Mutating a nanobody against a BON domain protein

The target is a BON domain-containing protein from an Armatimonadota bacterium: MRVGCDIRSHDEQDPLSPSGDALVRQRVYDAIDAEEMLRDASIEASVTDGVALLRGEVATETQRSRIEAVVSQVEGVTGIQNEIRIRQ

The starting nanobody, numbered sequentially along its chain: QVQLVESGGGLVQPGGSLRLSCVASGFTVSDYVMNWFRQAPGKEREFVAGVLRGSDSTYYADSVKGRFTVSRDDAKNTVYLQMNSLKPEDTGVYYCKRLGTYDAPELWGQGTQVTVSS

The two are predicted to dock like this:
């Protein structure tokens, strides 16, 4: 019995898989969520090759700087592109 | 005491080039995430380019990709920004930044003016 196309063995070997970045992204969200002063912040994070892109709005410069400091300590984050804006 | 000092700004025609330098004192640049930001009159500072902590890899804002190159010279403890194909919208004060951590506050240079005008 011959099976025609079986290429499932290559899924885990795709060198372009973002699985490492997805883990780092989750760590970024977990770190932000753990910060009490950031609970009301609406922040989007994406991670590409260890660079965290941060977007959204916060009320104060202190909050923007705190997010940056928190994210800079996350395992797997080696660069930060901080595009967070201050409301008003 | 820690310090960042930018230099290399100036007046240049559209299409021209400039190379900015950011000399760091009191800490080792390769231990930190280092970024360039810029601020046009009446606007917020915006991210331009960065170099990764612990490697020579770099990343850029979409508006400068393909035109600007950031680099780090560890022997001189200096970060550079090579700016090519300059446009009037690149006009502003360019700041070097060491990103903050829990134990080390963020650090900004004083900035260097770049003016792209005919």
């Amino acid at each position: 019995m011959r099976v025609g196309c079986d290429i499932r063995s290559h899924d885990e070997q795709d060198p372009l898989s973002p699985s490492g970045d997805a883990l780092v992204r989750q760590r970024v969200y977990d770190a932000i969520d753990a910060e009490e002063m950031l609970r009301d912040a609406s922040i989007e994070a994406s991670v590409t090759d260890g660079v965290a892109l941060l977007r959204g709005e916060v009320a104060t410069e202190t909050q923007r700087s705190r997010i940056e400091a928190v994210v800079s300590q996350v395992e797997g984050v080696t660069g930060i592109q901080n595009e967070i804006r201050i409301r008003q | 005491q820690v310090q960042l000092v930018e230099s290399g700004g100036g007046l240049v025609q559209p299409g021209g080039s400039l190379r900015l330098s950011c000399v760091a004192s009191g800490f080792t640049v390769s231990d930190y995430v280092m970024n360039w930001f810029r601020q046009a009159p009446g606007k917020e500072r915006e991210f331009v380019a960065g170099v990764l902590r612990g490697s020579d890899s770099t990343y850029y804002a979409d508006s400068v990709k393909g035109r600007f190159t950031v680099s780090r010279d560890d022997a001189k403890n200096t970060v550079y920004l090579q700016m090519n194909s300059l446009k009037p919208e690149d006009t502003g004060v360019y700041y070097c930044k060491r990103l903050g951590t829990y134990d080390a506050p963020e650090l900004w240079g004083q900035g260097t003016q770049v003016t792209v005008s005919s």

Every structure and outcome here reflects how a computer model sees the interface, and none is a laboratory measurement.

1. What does N to Y at position 35, in the binder's CDR1, do to the starting design? Predicted binding is far weaker. N35 only grazes target I80, and with tyrosine there the model cannot place the nanobody reliably. A large ring may not fit this close to the target's strand. The starting design remains the reference, meaning the best so far, on which each round builds.

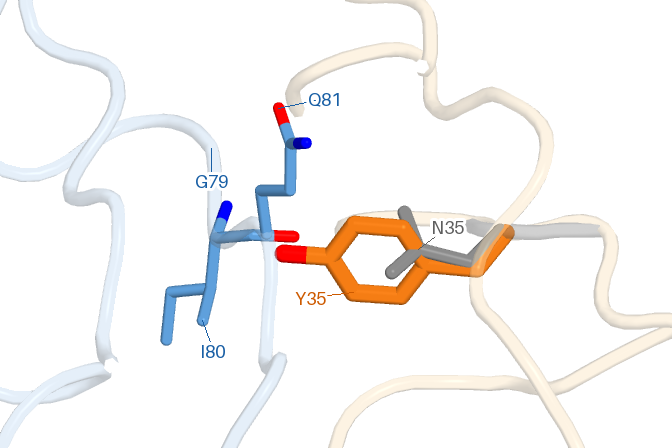
N to Y at position 35, overlaid on the reference pose near target G79, I80 and Q81, with the old side chain gray, the new one orange and target residues blue. In every panel, a dashed line is a polar contact in that particular model; the text counts only contacts that most of the models share.

2. How does the binder fare with K to Y at position 97 and G to F at position 100, both in CDR3? It ranks far lower. In the reference, K97 forms a salt bridge with target E68, and the G100 backbone hydrogen-bonds to target S72. The variant has no dependable pose. Losing the charge or crowding the helix could each be responsible.

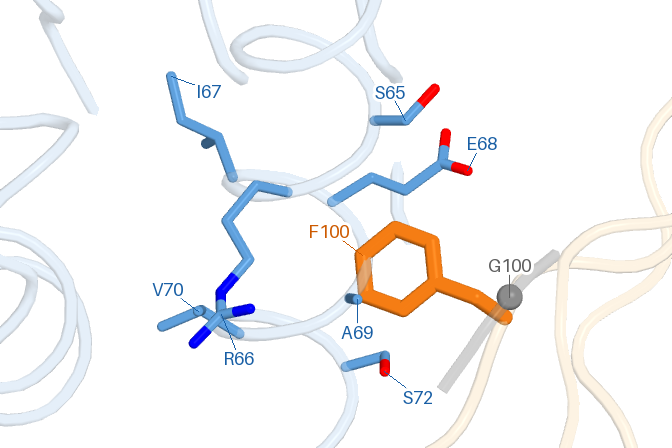
G to F at position 100, overlaid on the reference pose beside target S65 through V70 and S72.

3. What follows from Y to W at position 102, in CDR3? The modelled interaction gets much weaker. Y102 hydrogen-bonds to target E35 and lies against helix residues R66, V70 and Q73, whereas the tryptophan variant finds no convincing placement. The broader double ring is probably hard to accommodate here.

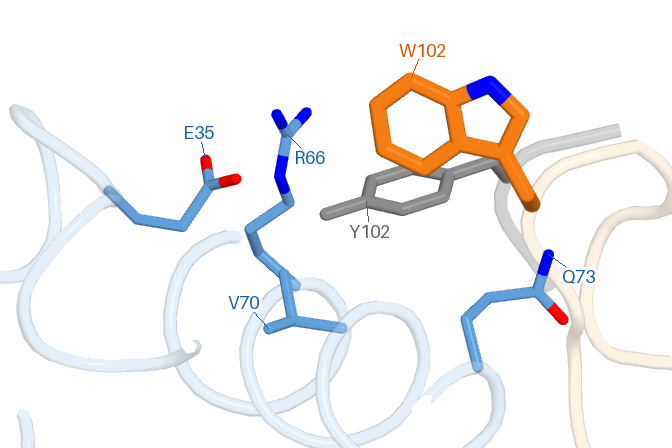
Y to W at position 102, overlaid on the reference pose with target E35, R66, V70 and Q73.

4. Where does Y to D at position 59, in CDR2, with Y to H at position 102 leave the design? It scores far below the reference. Y59 covers target V51, G79, I80 and Q81 and hydrogen-bonds to the I80 backbone. Short, charged aspartate seems a poor substitute, but histidine also disturbs the helix contact, and the pose is too uncertain to separate the effects.

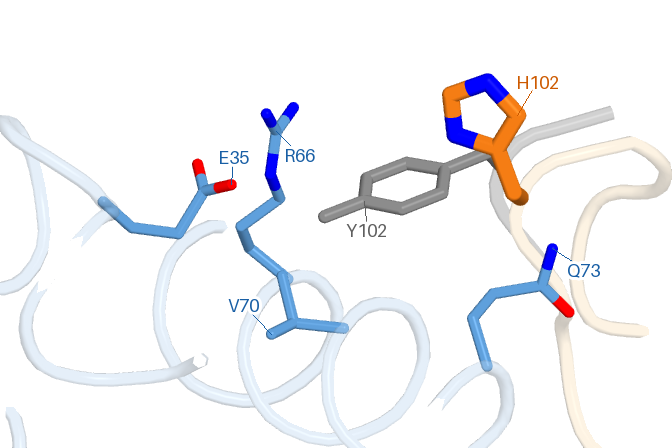
Y to H at position 102, overlaid on the reference pose with target E35, R66, V70 and Q73.

5. What comes of V to M at position 33, in CDR1, with K to R at position 97? Predicted binding is stronger, and this becomes the reference. V33 touches only target G79, while the longer, flexible methionine reaches S72, V77, T78, G79 and I80, spanning helix and strand. Arginine keeps the salt bridge to target E68, and binder Y102 loses contact with target E35 and V70. The wider packing is the likely benefit, though this round cannot isolate it.

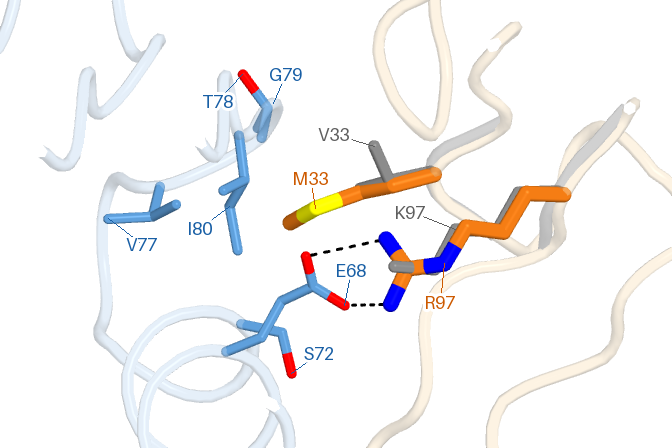
V to M at position 33 and K to R at position 97, with target E68, S72 and V77 through I80.

6. How do L to T at position 52, in CDR2, and L to I at position 99, in CDR3, affect the design? It ranks higher, and both mutations carry forward. T52 rests against target T78, as leucine does. I99 keeps leucine's contact with target E68 but gives up I80. These contacts do not explain the gain, and neither mutation can be credited alone.

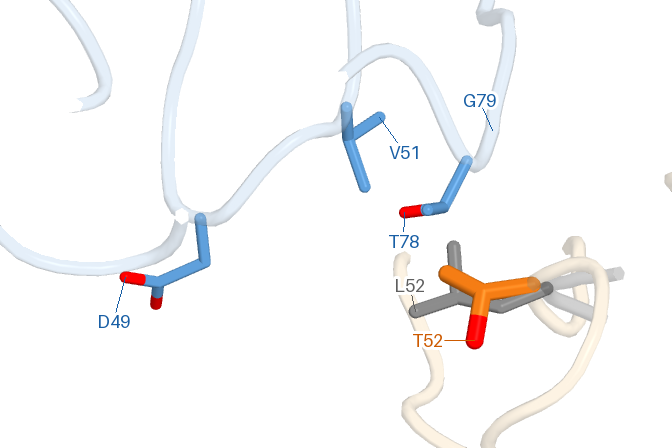
L to T at position 52, with target D49, V51, T78 and G79.

7. What happens with Y to E at position 59 and Y to S at position 102? The pair is predicted to impair binding severely. Serine trades packing on target Q73 for hydrogen bonds to it. Glutamate keeps only target V51, losing the tyrosine's hold on G79, I80 and Q81. That loss looks like the main cost, although the mutations come together.

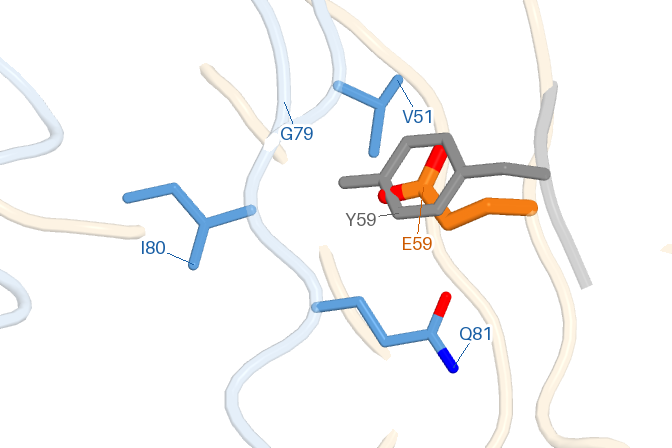
Y to E at position 59, with target V51, G79, I80 and Q81.

8. What is the effect of R to K at position 97, which restores the starting residue? The modelled interaction gets stronger, making this the reference. Both side chains form a salt bridge with target E68, so the contacts leave the preference unexplained; lysine's smaller tip may simply fit better. The result also suggests that methionine drove the gain in round 5.

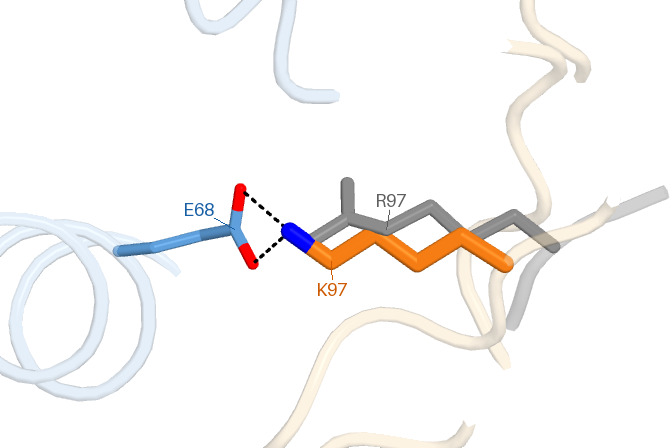
R to K at position 97, with target E68.

9. How does the design respond to M to S at position 33 and R to T at position 53, in CDR2? Predicted binding is much weaker. The reference has M33 packed between helix and strand, while R53 hydrogen-bonds to the backbones of target S72 and V77 and pairs its own backbone with T78. The variant adopts another pose, with both new residues hydrogen-bonding to target E68. These short side chains apparently cannot hold the original site.

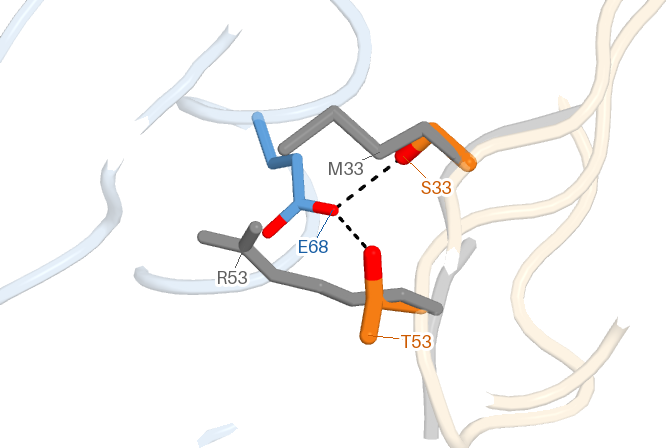
M to S at position 33 and R to T at position 53 near target E68, with the reference overlaid on the variant's pose.

10. What does Y to L at position 102 do? The variant ranks about level with the reference, which stays. Tyrosine at this stage lies against target V70 and Q73, and leucine against A69 and Q73. An aliphatic side chain seems to serve as well as the ring on this part of the helix.

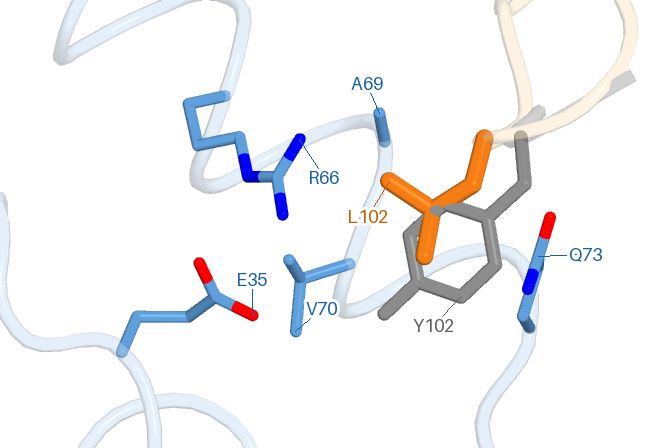
Y to L at position 102, with target E35, R66, A69, V70 and Q73.

11. Where does the binder stand after Y to N at position 59 and K to R at position 97? It scores far below the reference, with no reliable pose to show the Y59 strand contacts or the salt bridge to target E68. Arginine alone recreates the round 6 design, which docks and trails by less. The further drop therefore points to asparagine, probably too small to cover the strand as tyrosine does.

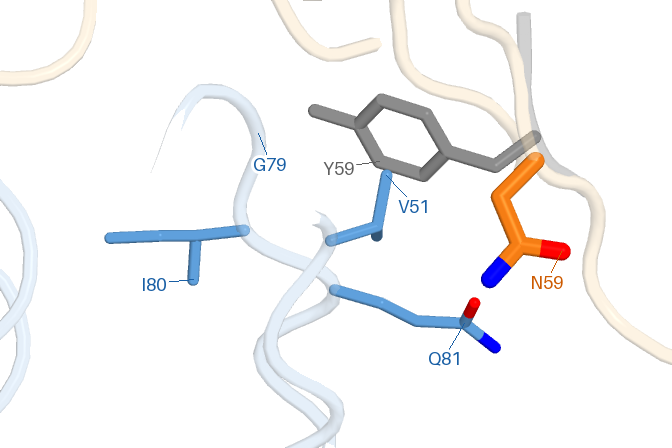
Y to N at position 59, overlaid on the reference pose with target V51, G79, I80 and Q81.

12. What results from I to M at position 99? The mutation is predicted to impair binding. Methionine keeps isoleucine's contact with target E68 and adds I80, so touching more of the target is no guarantee of improvement. Leucine also reaches I80 in the earlier designs, and the compact, beta-branched isoleucine may simply suit this spot better.

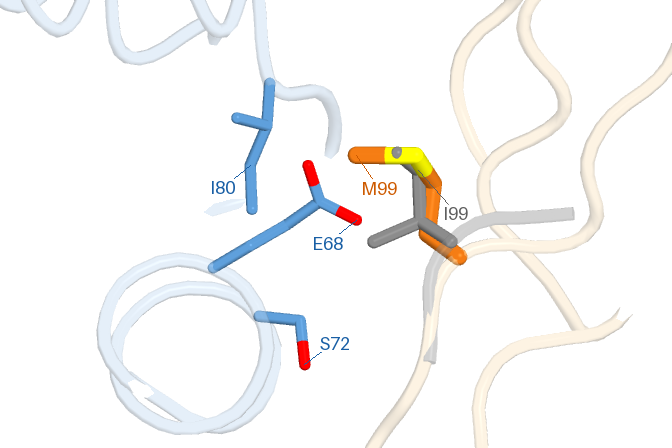
I to M at position 99, with target E68, S72 and I80.

13. How do T to S at position 52 and Y to G at position 102 compare with the reference? Predicted binding is about the same, so neither is kept. Serine still meets target T78, but glycine loses V70 and only brushes Q73. Binder T101 also leaves target Q73, while the backbone of binder Y60 gains a hydrogen bond to target Q81 and binder E106 moves away from the like-charged target E61. The ring at 102 appears dispensable, though those shifts may compensate.

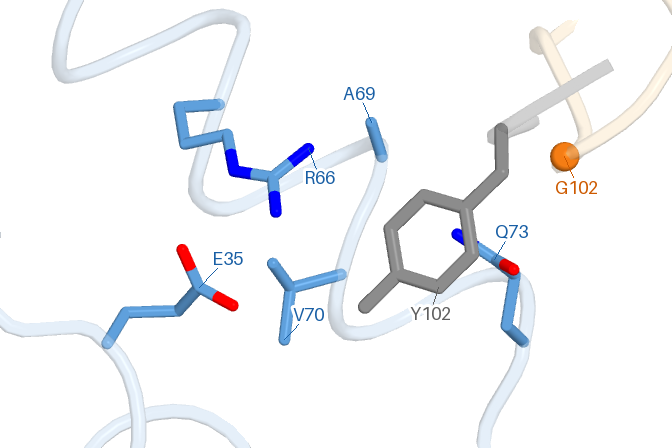
Y to G at position 102, with target E35, R66, A69, V70 and Q73.

14. What happens to CDR3 with G to P at position 100 and T to P at position 101? The modelled interaction hardly changes, and the reference stands. P100 preserves the backbone hydrogen bond to target S72, while P101 has less contact with Q73 than threonine does. Elsewhere, binder R53, Y60 and D62 gain packing on target T78, a hydrogen bond to Q81 and a salt bridge with R55, respectively. The loop seems to tolerate stiffening without net benefit.

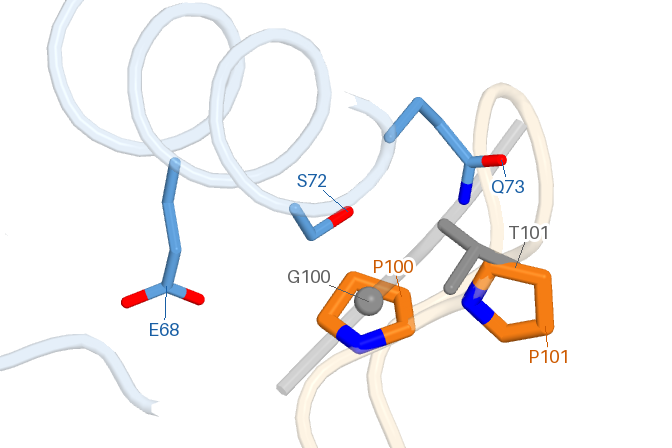
G to P at position 100 and T to P at position 101, with target E68, S72 and Q73.

15. What comes of G to Y at position 54, in CDR2, with Y to G at position 102? The design ranks far lower. Neither residue at 54 makes a lasting target contact, yet the pose changes, and position 102 leaves target V70 and Q73 to skim Q81. Since G102 is tolerated in round 13, suspicion falls on Y54, which may distort a loop that relies on glycine's flexibility.

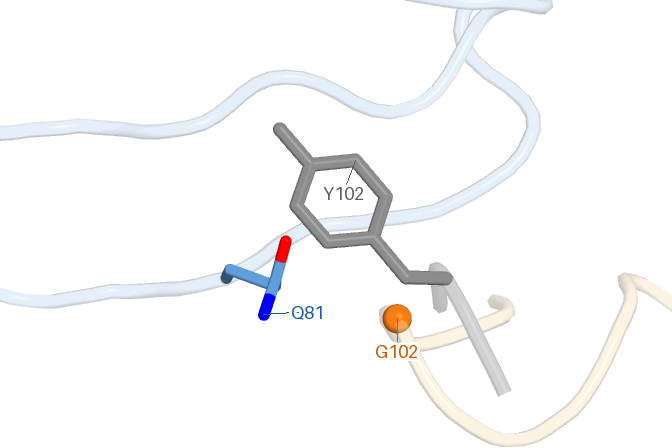
Y to G at position 102 near target Q81, with the reference overlaid on the variant's pose.

16. How does the binder do with Y to R at position 59 and Y to K at position 102? The modelled interaction gets far weaker. Of the tyrosine's strand contacts, R59 retains only target V51. K102 holds no steady contact, and binder T101 loses target Q73. Given the earlier substitutions at 59, the missing ring is the likelier cause, though lysine may contribute.

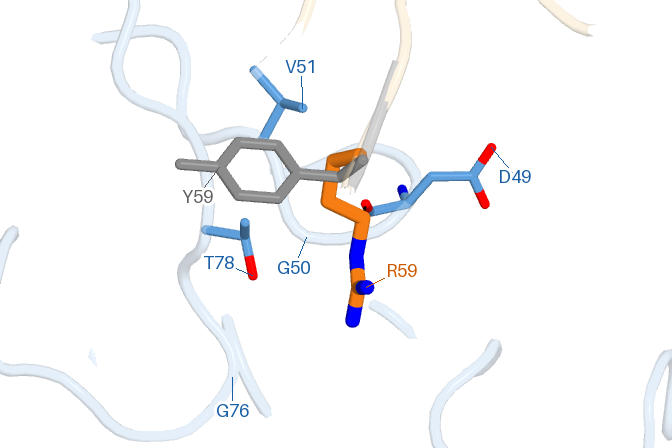
Y to R at position 59 near target D49, G50, V51, G76 and T78, with the reference overlaid on the variant's pose.

17. What follows from T to Q at position 101? It scores roughly even with the reference and is not retained. Threonine rests on target Q73, whereas glutamine just grazes S72. Binder Y102 loses target V70, and binder E106 draws away from target E61. As in round 14, the side chain at 101 seems to matter little.

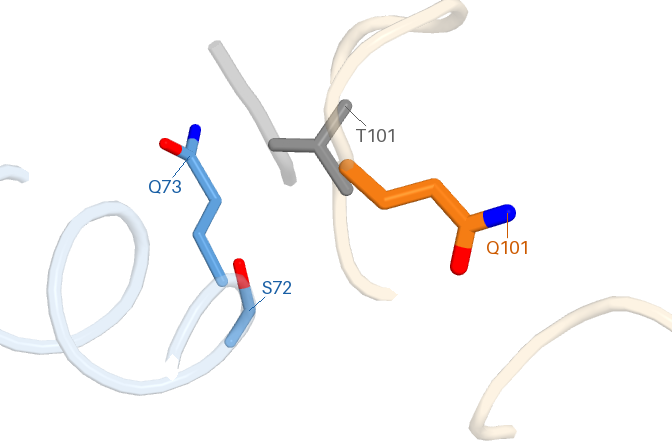
T to Q at position 101, with target S72 and Q73.

18. What do N to I at position 35 and Y to W at position 102 do together? Predicted binding is far weaker. The light touch of N35 on target I80 and the packing of Y102 on V70 and Q73 give way to no stable contact at either position. The pose shifts, and framework residue E44 of the binder loses its salt bridge to target R64. Tryptophan alone is costly in round 3, so isoleucine's share is unknown.

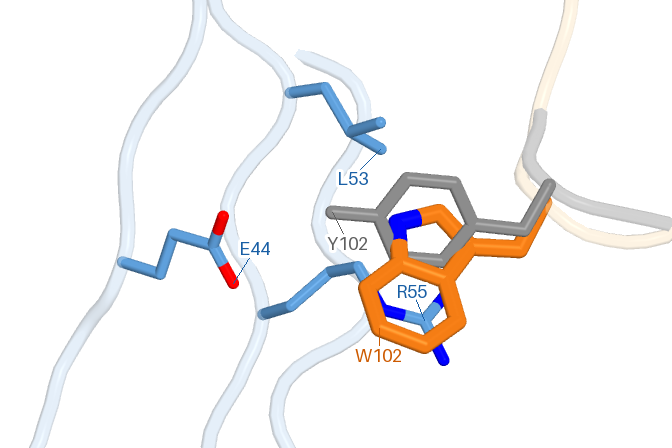
Y to W at position 102 near target E44, L53 and R55, with the reference overlaid on the variant's pose.

19. Where do M to Y at position 33 and K to N at position 97 leave the design? It ranks far lower, and the model settles on no trustworthy pose. A rigid ring may not fit where methionine lies between target S72 and I80, and neutral asparagine cannot form the salt bridge to target E68. Either could account for the drop.

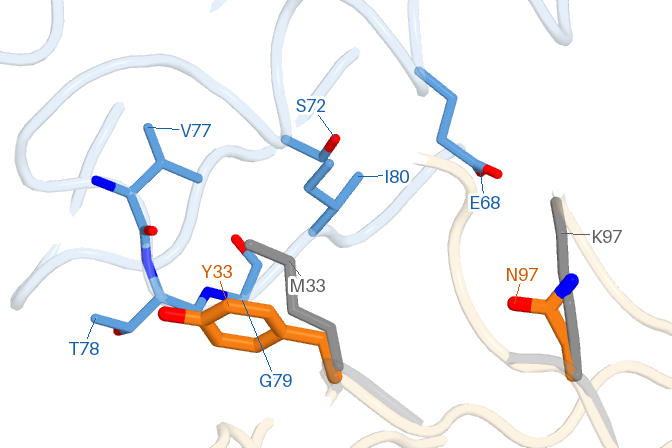
M to Y at position 33 and K to N at position 97, overlaid on the reference pose with target E68, S72 and V77 through I80.

The best design overall comes from round 8. It carries V to M at position 33, L to T at position 52 and L to I at position 99, with lysine back at 97. Its interface is modelled with confidence, and its predicted binding is far stronger than the starting design's.

Its sequence is: QVQLVESGGGLVQPGGSLRLSCVASGFTVSDYMMNWFRQAPGKEREFVAGVTRGSDSTYYADSVKGRFTVSRDDAKNTVYLQMNSLKPEDTGVYYCKRIGTYDAPELWGQGTQVTVSS

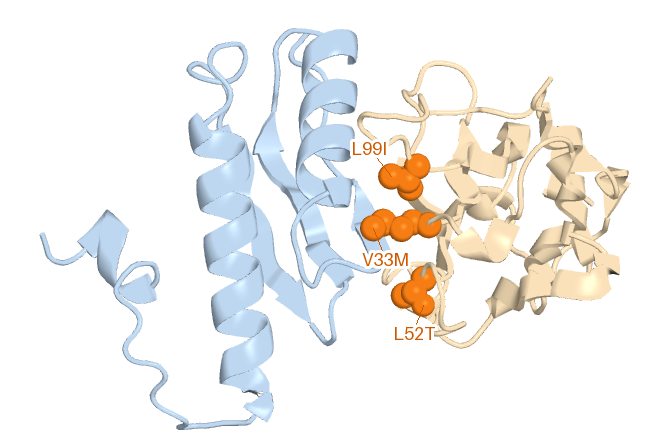
The final complex, with the target pale blue, the binder pale orange and the side chains that differ from the start as orange spheres.

The predictions favor a binder that spans the target's helix around E68 and S72 and the neighboring stretch from V77 to Q81. They favor flexible, nonpolar methionine at binder position 33 between those elements, tyrosine at 59 across the strand, and lysine over arginine at 97 against target E68. Isoleucine is preferred to methionine at 99, and small threonine or serine suits 52. The best design also keeps binder R53 bonded to the target backbone, the G100 backbone bonded to target S72, and framework residues E44 and F47 against target R64 and Q81, though none is tested alone.

Binder positions 101 and 102 are more forgiving, and 100 accepts proline. The predictions disfavor tyrosine at 35, tryptophan at 102, and small polar or charged replacements for Y59. On evidence from paired mutations only, they also argue against aromatic rings at 33, 54 and 100, shortening M33 and R53, and removing the positive charge at 97.